The target is a DUF4258 domain-containing protein.

Target sequence: MKDNIYFKVKTPLYKEIRITKEYWDFVKTVKHPNMEGKEKEIIKTLKDPEFIRKSNKDERVYLYYKSTGNRYICVACKHLNGEGFIITTYITDRLKEGEEIWRKSY

Starting antibody Fv (heavy chain H: and light chain L:, each numbered sequentially): VH: QVQLVQSGAEVKKPGASVKVSCKASGYTFTDYNIHWVRQAPGQGLEWMGYIDPENGDTKYNEKFRGKATMTSDTSASTAYMELSSLRSDDTAVYYCARDNPYTPELAYWGQGTTVTVSS VL: DIVMTQSPSTLSASVGDRVTITCKASQDIRHFLAWYQQKPGKAPKLLISDIDPLRSGVPSRFSGSGSGTEFTLTISSLQPDDFATYFCQQAQLLPTTFGQGTKLEIK

Backbone model:
Amino acid sequence: MKDNIYFKVKTPLYKEIRITKEYWDFVKTVKHPNMEGKEKEIIKTLKDPEFIRKSNKDERVYLYYKSTGNRYICVACKHLNGEGFIITTYITDRLKEGEEIWRKSY
Amino acid sequence: QVQLVQSGAEVKKPGASVKVSCKASGYTFTDYNIHWVRQAPGQGLEWMGYIDPENGDTKYNEKFRGKATMTSDTSASTAYMELSSLRSDDTAVYYCARDNPYTPELAYWGQGTTVTVSS
Amino acid sequence: DIVMTQSPSTLSASVGDRVTITCKASQDIRHFLAWYQQKPGKAPKLLISDIDPLRSGVPSRFSGSGSGTEFTLTISSLQPDDFATYFCQQAQLLPTTFGQGTKLEIK
Repeated sequence: MKDNIYFKVKTPLYKEIRITKEYWDFVKTVKHPNMEGKEKEIIKTLKDPEFIRKSNKDERVYLYYKSTGNRYICVACKHLNGEGFIITTYITDRLKEGEEIWRKSY
Repeated sequence: QVQLVQSGAEVKKPGASVKVSCKASGYTFTDYNIHWVRQAPGQGLEWMGYIDPENGDTKYNEKFRGKATMTSDTSASTAYMELSSLRSDDTAVYYCARDNPYTPELAYWGQGTTVTVSS
Repeated sequence: DIVMTQSPSTLSASVGDRVTITCKASQDIRHFLAWYQQKPGKAPKLLISDIDPLRSGVPSRFSGSGSGTEFTLTISSLQPDDFATYFCQQAQLLPTTFGQGTKLEIK
């Protein structure tokens, strides 16, 4: 079984967030089909988010947000010991959970 | 506190159907998927599928497609699973469980509903 | 489908023993591995998510380890409350799948 990293991004929280190709295919075909083709936007959201929330529903999940038009791209990542992974990603007009722990400075 | 309370045990004959309920409390029902897991007597756990109560979307384990039908009633905070065309090998305990909203890890379980199919 | 294989199927041990249960995945599941405890007549209880972090309220004598395709659950000093059946689960892909279980019995 080869390690099949599709992309990885270092975030402002000093975490290297990665996703495998197989798991990206799962996200874009099963979880959120409307995210197909948005890899560049996802990478930008992780690299240069506008704000980050820590999930109230899972202590190891962080929600990276960046505006896209009048909505937001959310990239939900699990931060584990020494590494991070994309769990899911979606576009939303609602910021309904989590506590803001980081915001971009000008 | 999160609770999932299931309907009581059922005894059915082959060819019948059964509908198991799972009433949720202690959280916003539409925020999490409800999964169904089967455990035949003396056997392990087998994932059957889930329903997203927010929109009614379902994902089925292909093994149970056509056997199980998952629905929900958001006004009653209740998920349902109907099993059709029952056979003796459908005899099992059926659990509902709530996921973590990000992964299919099942932190909260109902007490289980025993369905017995015998002639 | 990802097959999860546990060993041993049955383990006899005494209070105070250190025990280890192994779970092997048919393909790389990275860190998407959970452990459950089930007592007779009860629903499974989630003990560990993501290989090693314990769920709130789980005793520190439980520990998880592993990576990729091979994972272990260790109980460092068995207590009477620990005699149960244990299941691993891969949470990476659907259908999510469980190991066949390991029954931990009092010797």

All structures and outcomes here came from computed predictions of the interface, not from measurements.

## Trial 1: H:Y102D

H:Y102D seemed to hurt predicted binding badly. In CDR-H3, H:Tyr102 had nestled against the target's Asp58, Val61, Leu63, Ala76 and Ile87, with a hydrogen bond to Glu97 and a backbone hydrogen bond to Lys31. The aspartate variant could not be placed reliably, probably because a short, charged side chain cannot fill this largely nonpolar pocket.

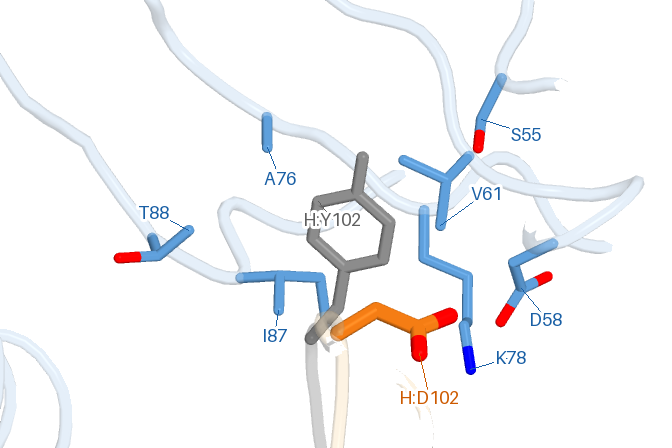
H:Y102D overlaid on the earlier pose near target Asp58, Val61, Ala76 and Ile87, with the old side chain gray, the new one orange and target residues blue. Here and below, any dashes link polar atoms that lie close in one sampled model; the text counts only contacts that most of the models share.

## Trial 2: H:T103A

Predicted binding after H:T103A was much weaker. H:Thr103 in CDR-H3 had only grazed the target's Lys78 and Ile87, yet alanine left the docking uncertain. Such light contacts do not explain the loss; threonine may instead have supported the loop's shape.

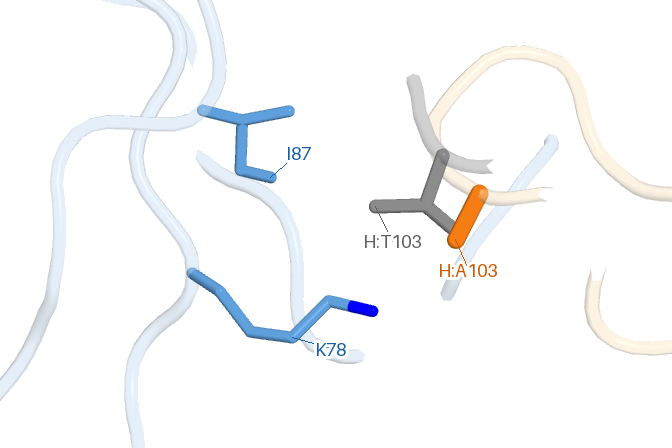
H:T103A beside target Lys78 and Ile87.

## Trial 3: H:D31Y

With H:D31Y, modelled binding weakened sharply. H:Asp31 in CDR-H1 had formed a salt bridge with the target's Lys57, and the variant had no dependable binding mode. Losing the complementary charge, adding a bulky ring, or both could have been responsible.

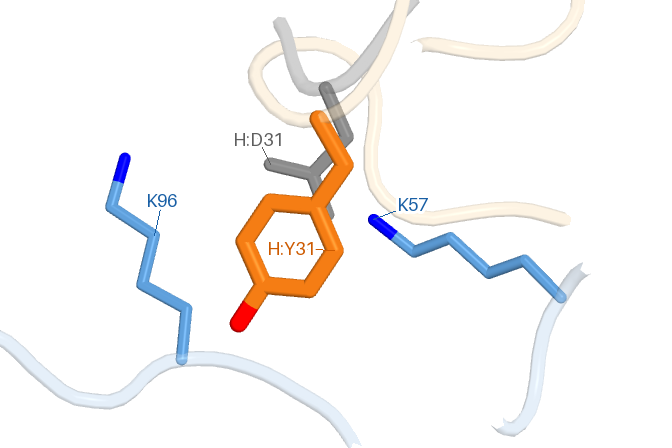
H:D31Y with target Lys57 and Lys96.

## Trial 4: H:Y102L

The binder with H:Y102L was predicted to fall far short of the running best, and its position on the target was unresolved. Leucine kept the hydrophobic character suited to the target's Val61, Leu63 and Ile87, but lacked tyrosine's reach, flat ring and hydroxyl. Hydrophobicity alone was apparently not enough.

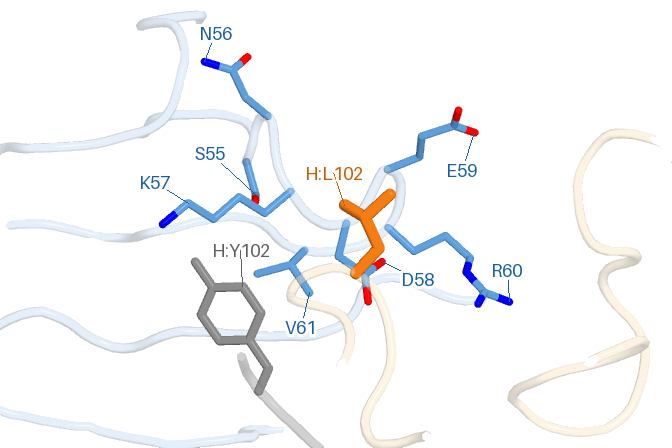
H:Y102L overlaid on the earlier pose, along target Ser55 through Val61.

## Trial 5: L:L93G

The L:L93G mutation severely compromised predicted affinity. L:Leu93 in CDR-L3 had rested against the target's Glu22 and Phe26, and no convincing complex emerged with glycine. Removing the side chain likely cost that packing and may also have loosened the loop.

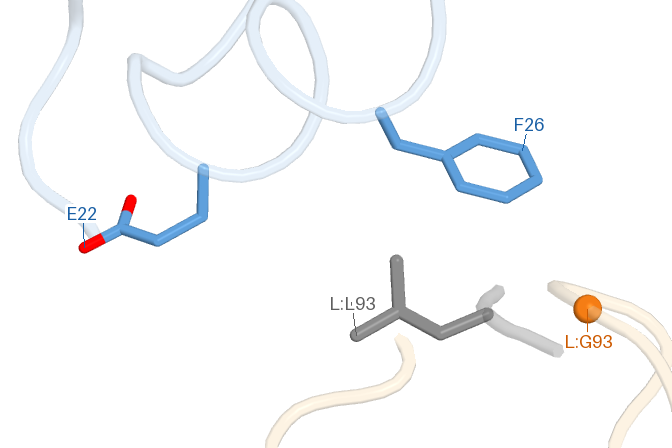
L:L93G next to target Glu22 and Phe26.

## Trial 6: H:Y32E

H:Y32E appeared to do great harm to computed binding. H:Tyr32 in CDR-H1 had lain against the target's Lys57. Glutamate could in principle pair with that lysine, but the variant found no clear orientation, suggesting that the ring's packing surface mattered more than an added negative charge.

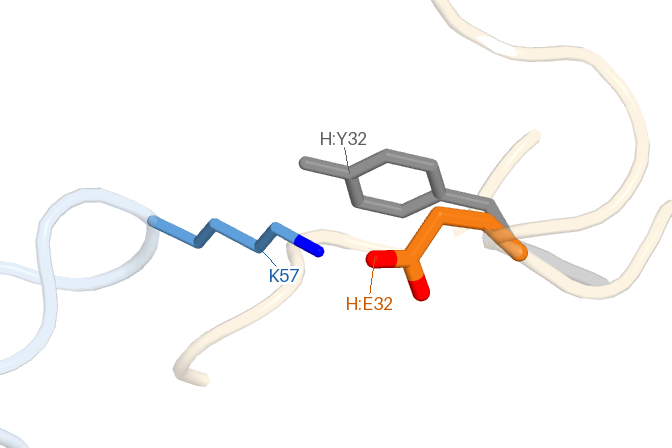
H:Y32E overlaid on the earlier pose, beside target Lys57.

## Trial 7: H:Y102E

Binding after H:Y102E was predicted to be far weaker, with no trustworthy placement of the binder. Glutamate reaches further than aspartate, but still offered a charge where tyrosine had met the target's Val61, Leu63 and Ala76. Together with the leucine result, this pointed to a pocket suited to a large aromatic side chain that can also hydrogen bond.

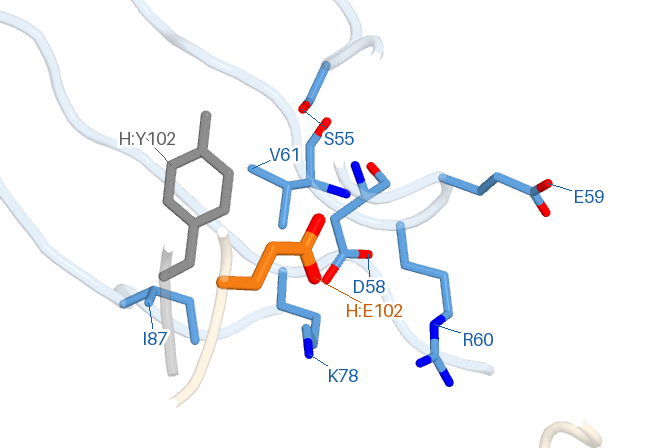
H:Y102E overlaid on the earlier pose, near target Asp58, Val61, Lys78 and Ile87.

## Trial 8: H:T103N

With H:T103N, predicted binding weakened. Threonine's glancing contact with the target's Lys78 and Ile87 gave way to an uncertain complex. Asparagine cost less than alanine had, so polarity may have made up part of the loss, while neither supplied threonine's branching near the backbone. The starting design remained the running best.

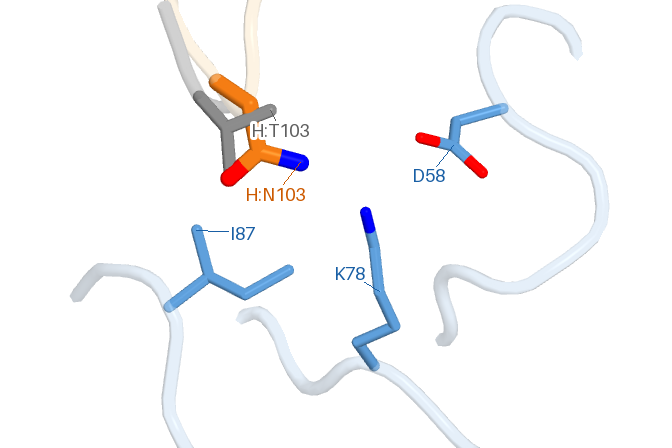
H:T103N with target Asp58, Lys78 and Ile87.

## Trial 9: L:P53R

The binder with L:P53R was predicted to outbind the running best. L:Pro53 in CDR-L2 had leaned on the target's Arg60. Arginine kept that contact and added a salt bridge to the target's Glu59, which apparently outweighed placing a positive charge near Arg60. The mutation was carried forward.

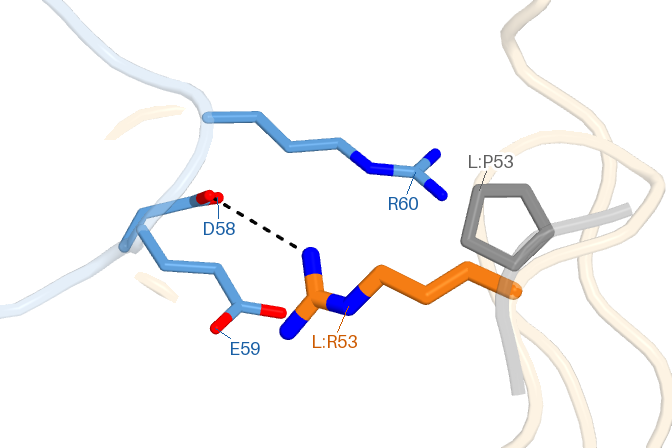
L:P53R beside target Asp58, Glu59 and Arg60.

## Trial 10: L:H31F

The L:H31F mutation boosted predicted affinity and was kept. L:His31 in CDR-L1 had touched the target's Leu80 and Phe85; phenylalanine extended this packing to Lys78 and Ile87. A larger, less polar ring probably suited this hydrophobic strand surface.

The gain came despite shifts elsewhere. H:Tyr102 lost contact with target Ile87, L:Arg30 lost its hydrogen bond to target Thr20, and H:Glu105 came close to the target's like-charged Asp58.

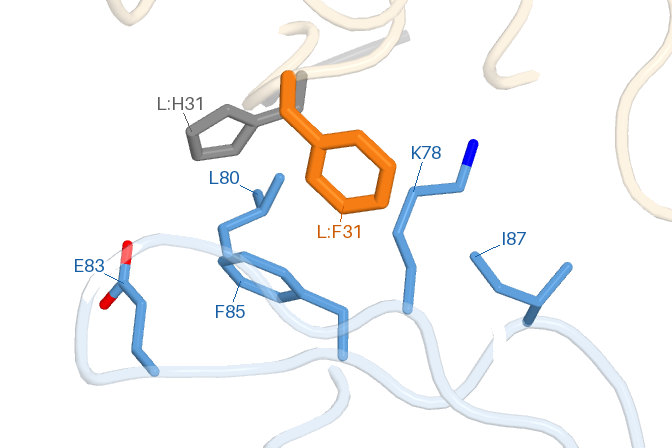
L:H31F among target Lys78, Leu80, Phe85 and Ile87.

## Trial 11: H:K59N + H:P101G + L:Q92Y

H:K59N + H:P101G + L:Q92Y seemed to help modelled binding, and all three were carried forward. In CDR-L3, L:Gln92 had sat against the target's Tyr23. Tyrosine packed against both Tyr23 and Glu22 and hydrogen bonded to Thr20 and Glu22. The heavy-chain mutations reduced packing to a light touch, between H:Asn59 in CDR-H2 and target Val30, and between H:Gly101 in CDR-H3 and target Lys57.

Nearby, H:Asp31 exchanged its salt bridge with target Lys57 for a backbone hydrogen bond, and H:Asn100 let go of target Asp58. H:Tyr102 gained a hydrogen bond to the target's Ser55 and contact with Lys57. The new tyrosine was a plausible contributor, but no single mutation could be credited.

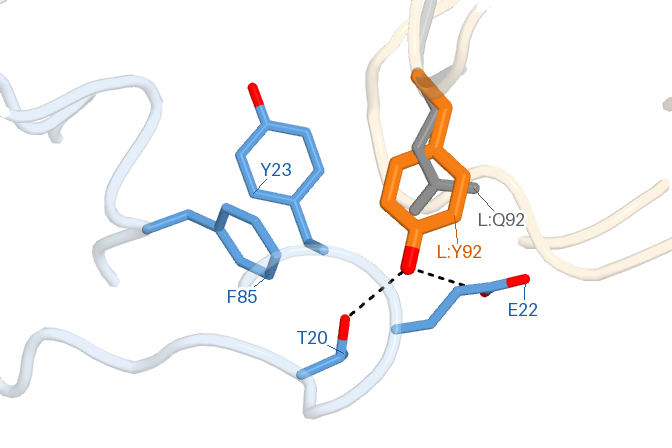
L:Q92Y with target Thr20, Glu22, Tyr23 and Phe85.

## Trial 12: L:F31I

Computed binding after L:F31I was much weaker. Isoleucine met the target's Lys78, Leu80 and Phe85, as phenylalanine had in the running best, so its own partners do not explain the drop. However, L:Phe32 lost contact with target Tyr23, and L:Tyr92 lost its hydrogen bond to target Glu22. A flat ring may have seated the light chain better than a branched side chain.

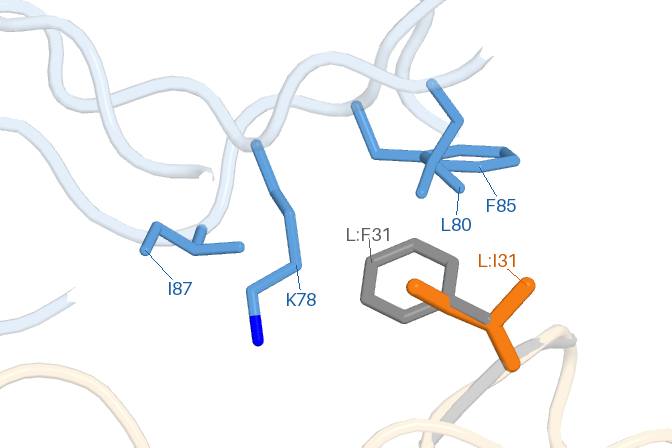
L:F31I among target Lys78, Leu80, Phe85 and Ile87.

## Trial 13: H:T30W

With H:T30W, predicted binding held about steady. Neither threonine nor tryptophan made lasting contact with the target from this CDR-H1 position, which probably explains why the bulk was tolerated. A salt bridge between H:Glu54 and target Arg94 disappeared at no evident cost. The mutation was not kept.

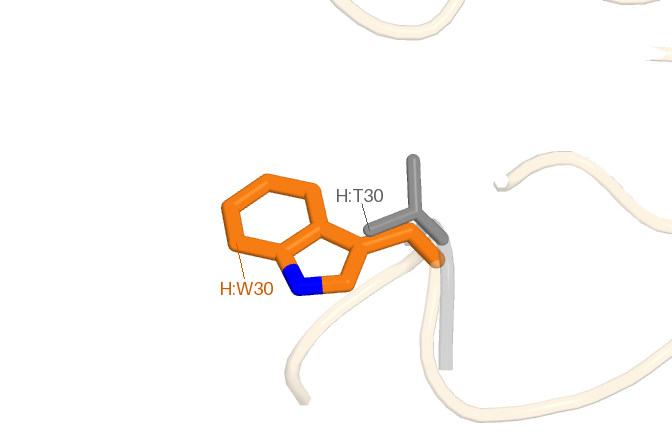
H:T30W, with no target residue near enough to be drawn.

## Trial 14: H:G101Q

The binder with H:G101Q underperformed the running best in the prediction. Glycine had hardly reached the target's Lys57, whereas glutamine packed against it and formed a hydrogen bond. L:Tyr92 also gained contact with target Phe85. However, Lys57 lost its backbone hydrogen bond with H:Asp31 and its packing with H:Tyr102, so glutamine may have displaced more useful interactions than it supplied.

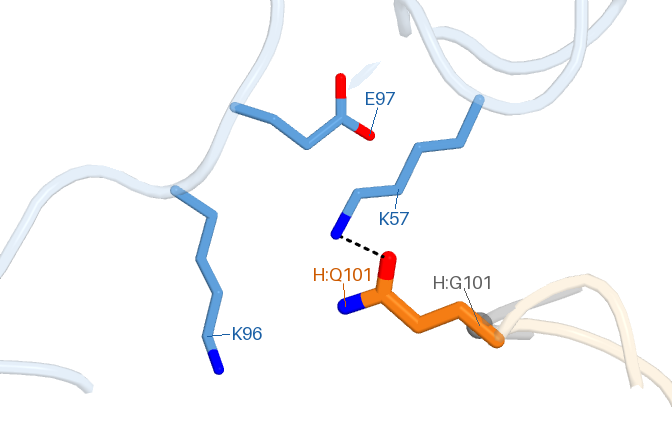
H:G101Q near target Lys57, Lys96 and Glu97.

## Trial 15: L:Y92N

The L:Y92N mutation greatly compromised expected affinity. Tyrosine's hydrogen bonds to the target's Thr20 and Glu22 vanished, and its packing gave way to faint contact with Tyr23 and Phe26. L:Phe32 also parted from target Tyr23, and H:Glu54 from target Arg94. Asparagine was probably too short to span this site, supporting a role for tyrosine in the earlier combined gain.

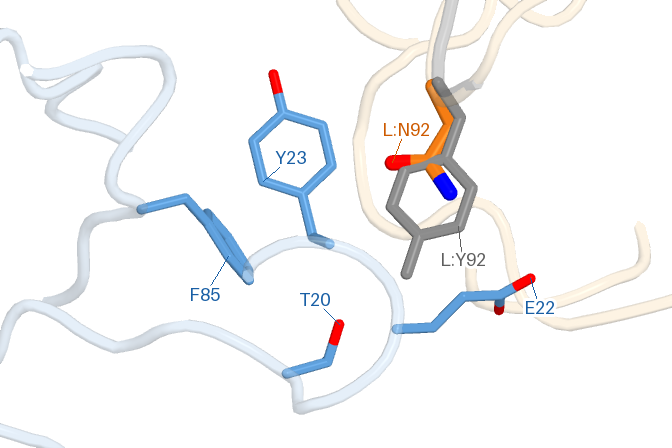
L:Y92N with target Thr20, Glu22, Tyr23 and Phe85.

## Trial 16: L:R30I

L:R30I appeared to help predicted binding and was kept. L:Arg30 in CDR-L1 had formed a salt bridge with the target's Asp3 and rested on Thr20. Isoleucine instead settled against target Phe85, which L:Tyr92 now reached too.

Fuller cover of that ring apparently outweighed the lost arginine contacts and several other changes: L:Phe32 left target Tyr23, H:Glu54 lost its salt bridge to target Arg94, and H:Glu105 approached the target's like-charged Asp58.

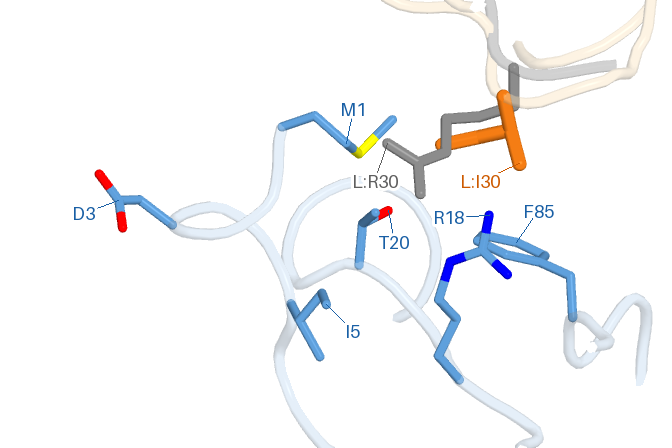
L:R30I near target Asp3, Arg18, Thr20 and Phe85.

## The resulting design

The best design overall carried H:K59N + H:P101G + L:R30I + L:H31F + L:P53R + L:Q92Y. It was predicted to bind far better than the start, with a confidently modelled interface.

Final sequence: VH: QVQLVQSGAEVKKPGASVKVSCKASGYTFTDYNIHWVRQAPGQGLEWMGYIDPENGDTNYNEKFRGKATMTSDTSASTAYMELSSLRSDDTAVYYCARDNGYTPELAYWGQGTTVTVSS VL: DIVMTQSPSTLSASVGDRVTITCKASQDIIFFLAWYQQKPGKAPKLLISDIDRLRSGVPSRFSGSGSGTEFTLTISSLQPDDFATYFCQQAYLLPTTFGQGTKLEIK

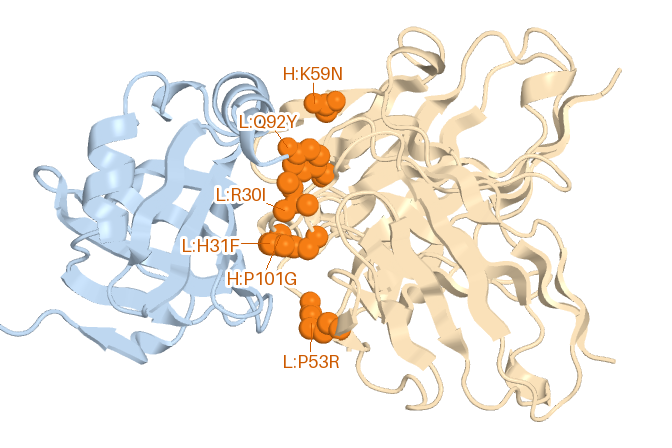
The whole final complex, with the target pale blue, the binder pale orange and side chains that differ from the start as orange spheres.

## What this target wants from a binder

The predictions favored tyrosine at H:102, filling the pocket around the target's Val61, Leu63, Ala76 and Ile87 while hydrogen bonding to Ser55 and Glu97. They also favored keeping H:Thr103 beside it, and H:Asp31 and H:Tyr32 near target Lys57.

On the light chain, they favored nonpolar cover for the target's Leu80, Phe85 and Ile87, supplied by L:Ile30, L:Phe31 and L:Phe32. The target helix bearing Glu22, Tyr23 and Phe26 was best served by a hydrogen-bonding aromatic at L:92 and leucine at L:93. In CDR-L2, the favored design matched charges, with L:Arg53 meeting target Asp58 and Glu59, and L:Asp50 and L:Asp52 meeting target Arg60.

The predictions argued against acids or leucine at H:102, alanine or asparagine at H:103, tyrosine at H:31 and glutamate at H:32. They likewise disfavored glutamine in place of H:Gly101, isoleucine in place of L:Phe31, and shrinking L:Tyr92 or L:Leu93.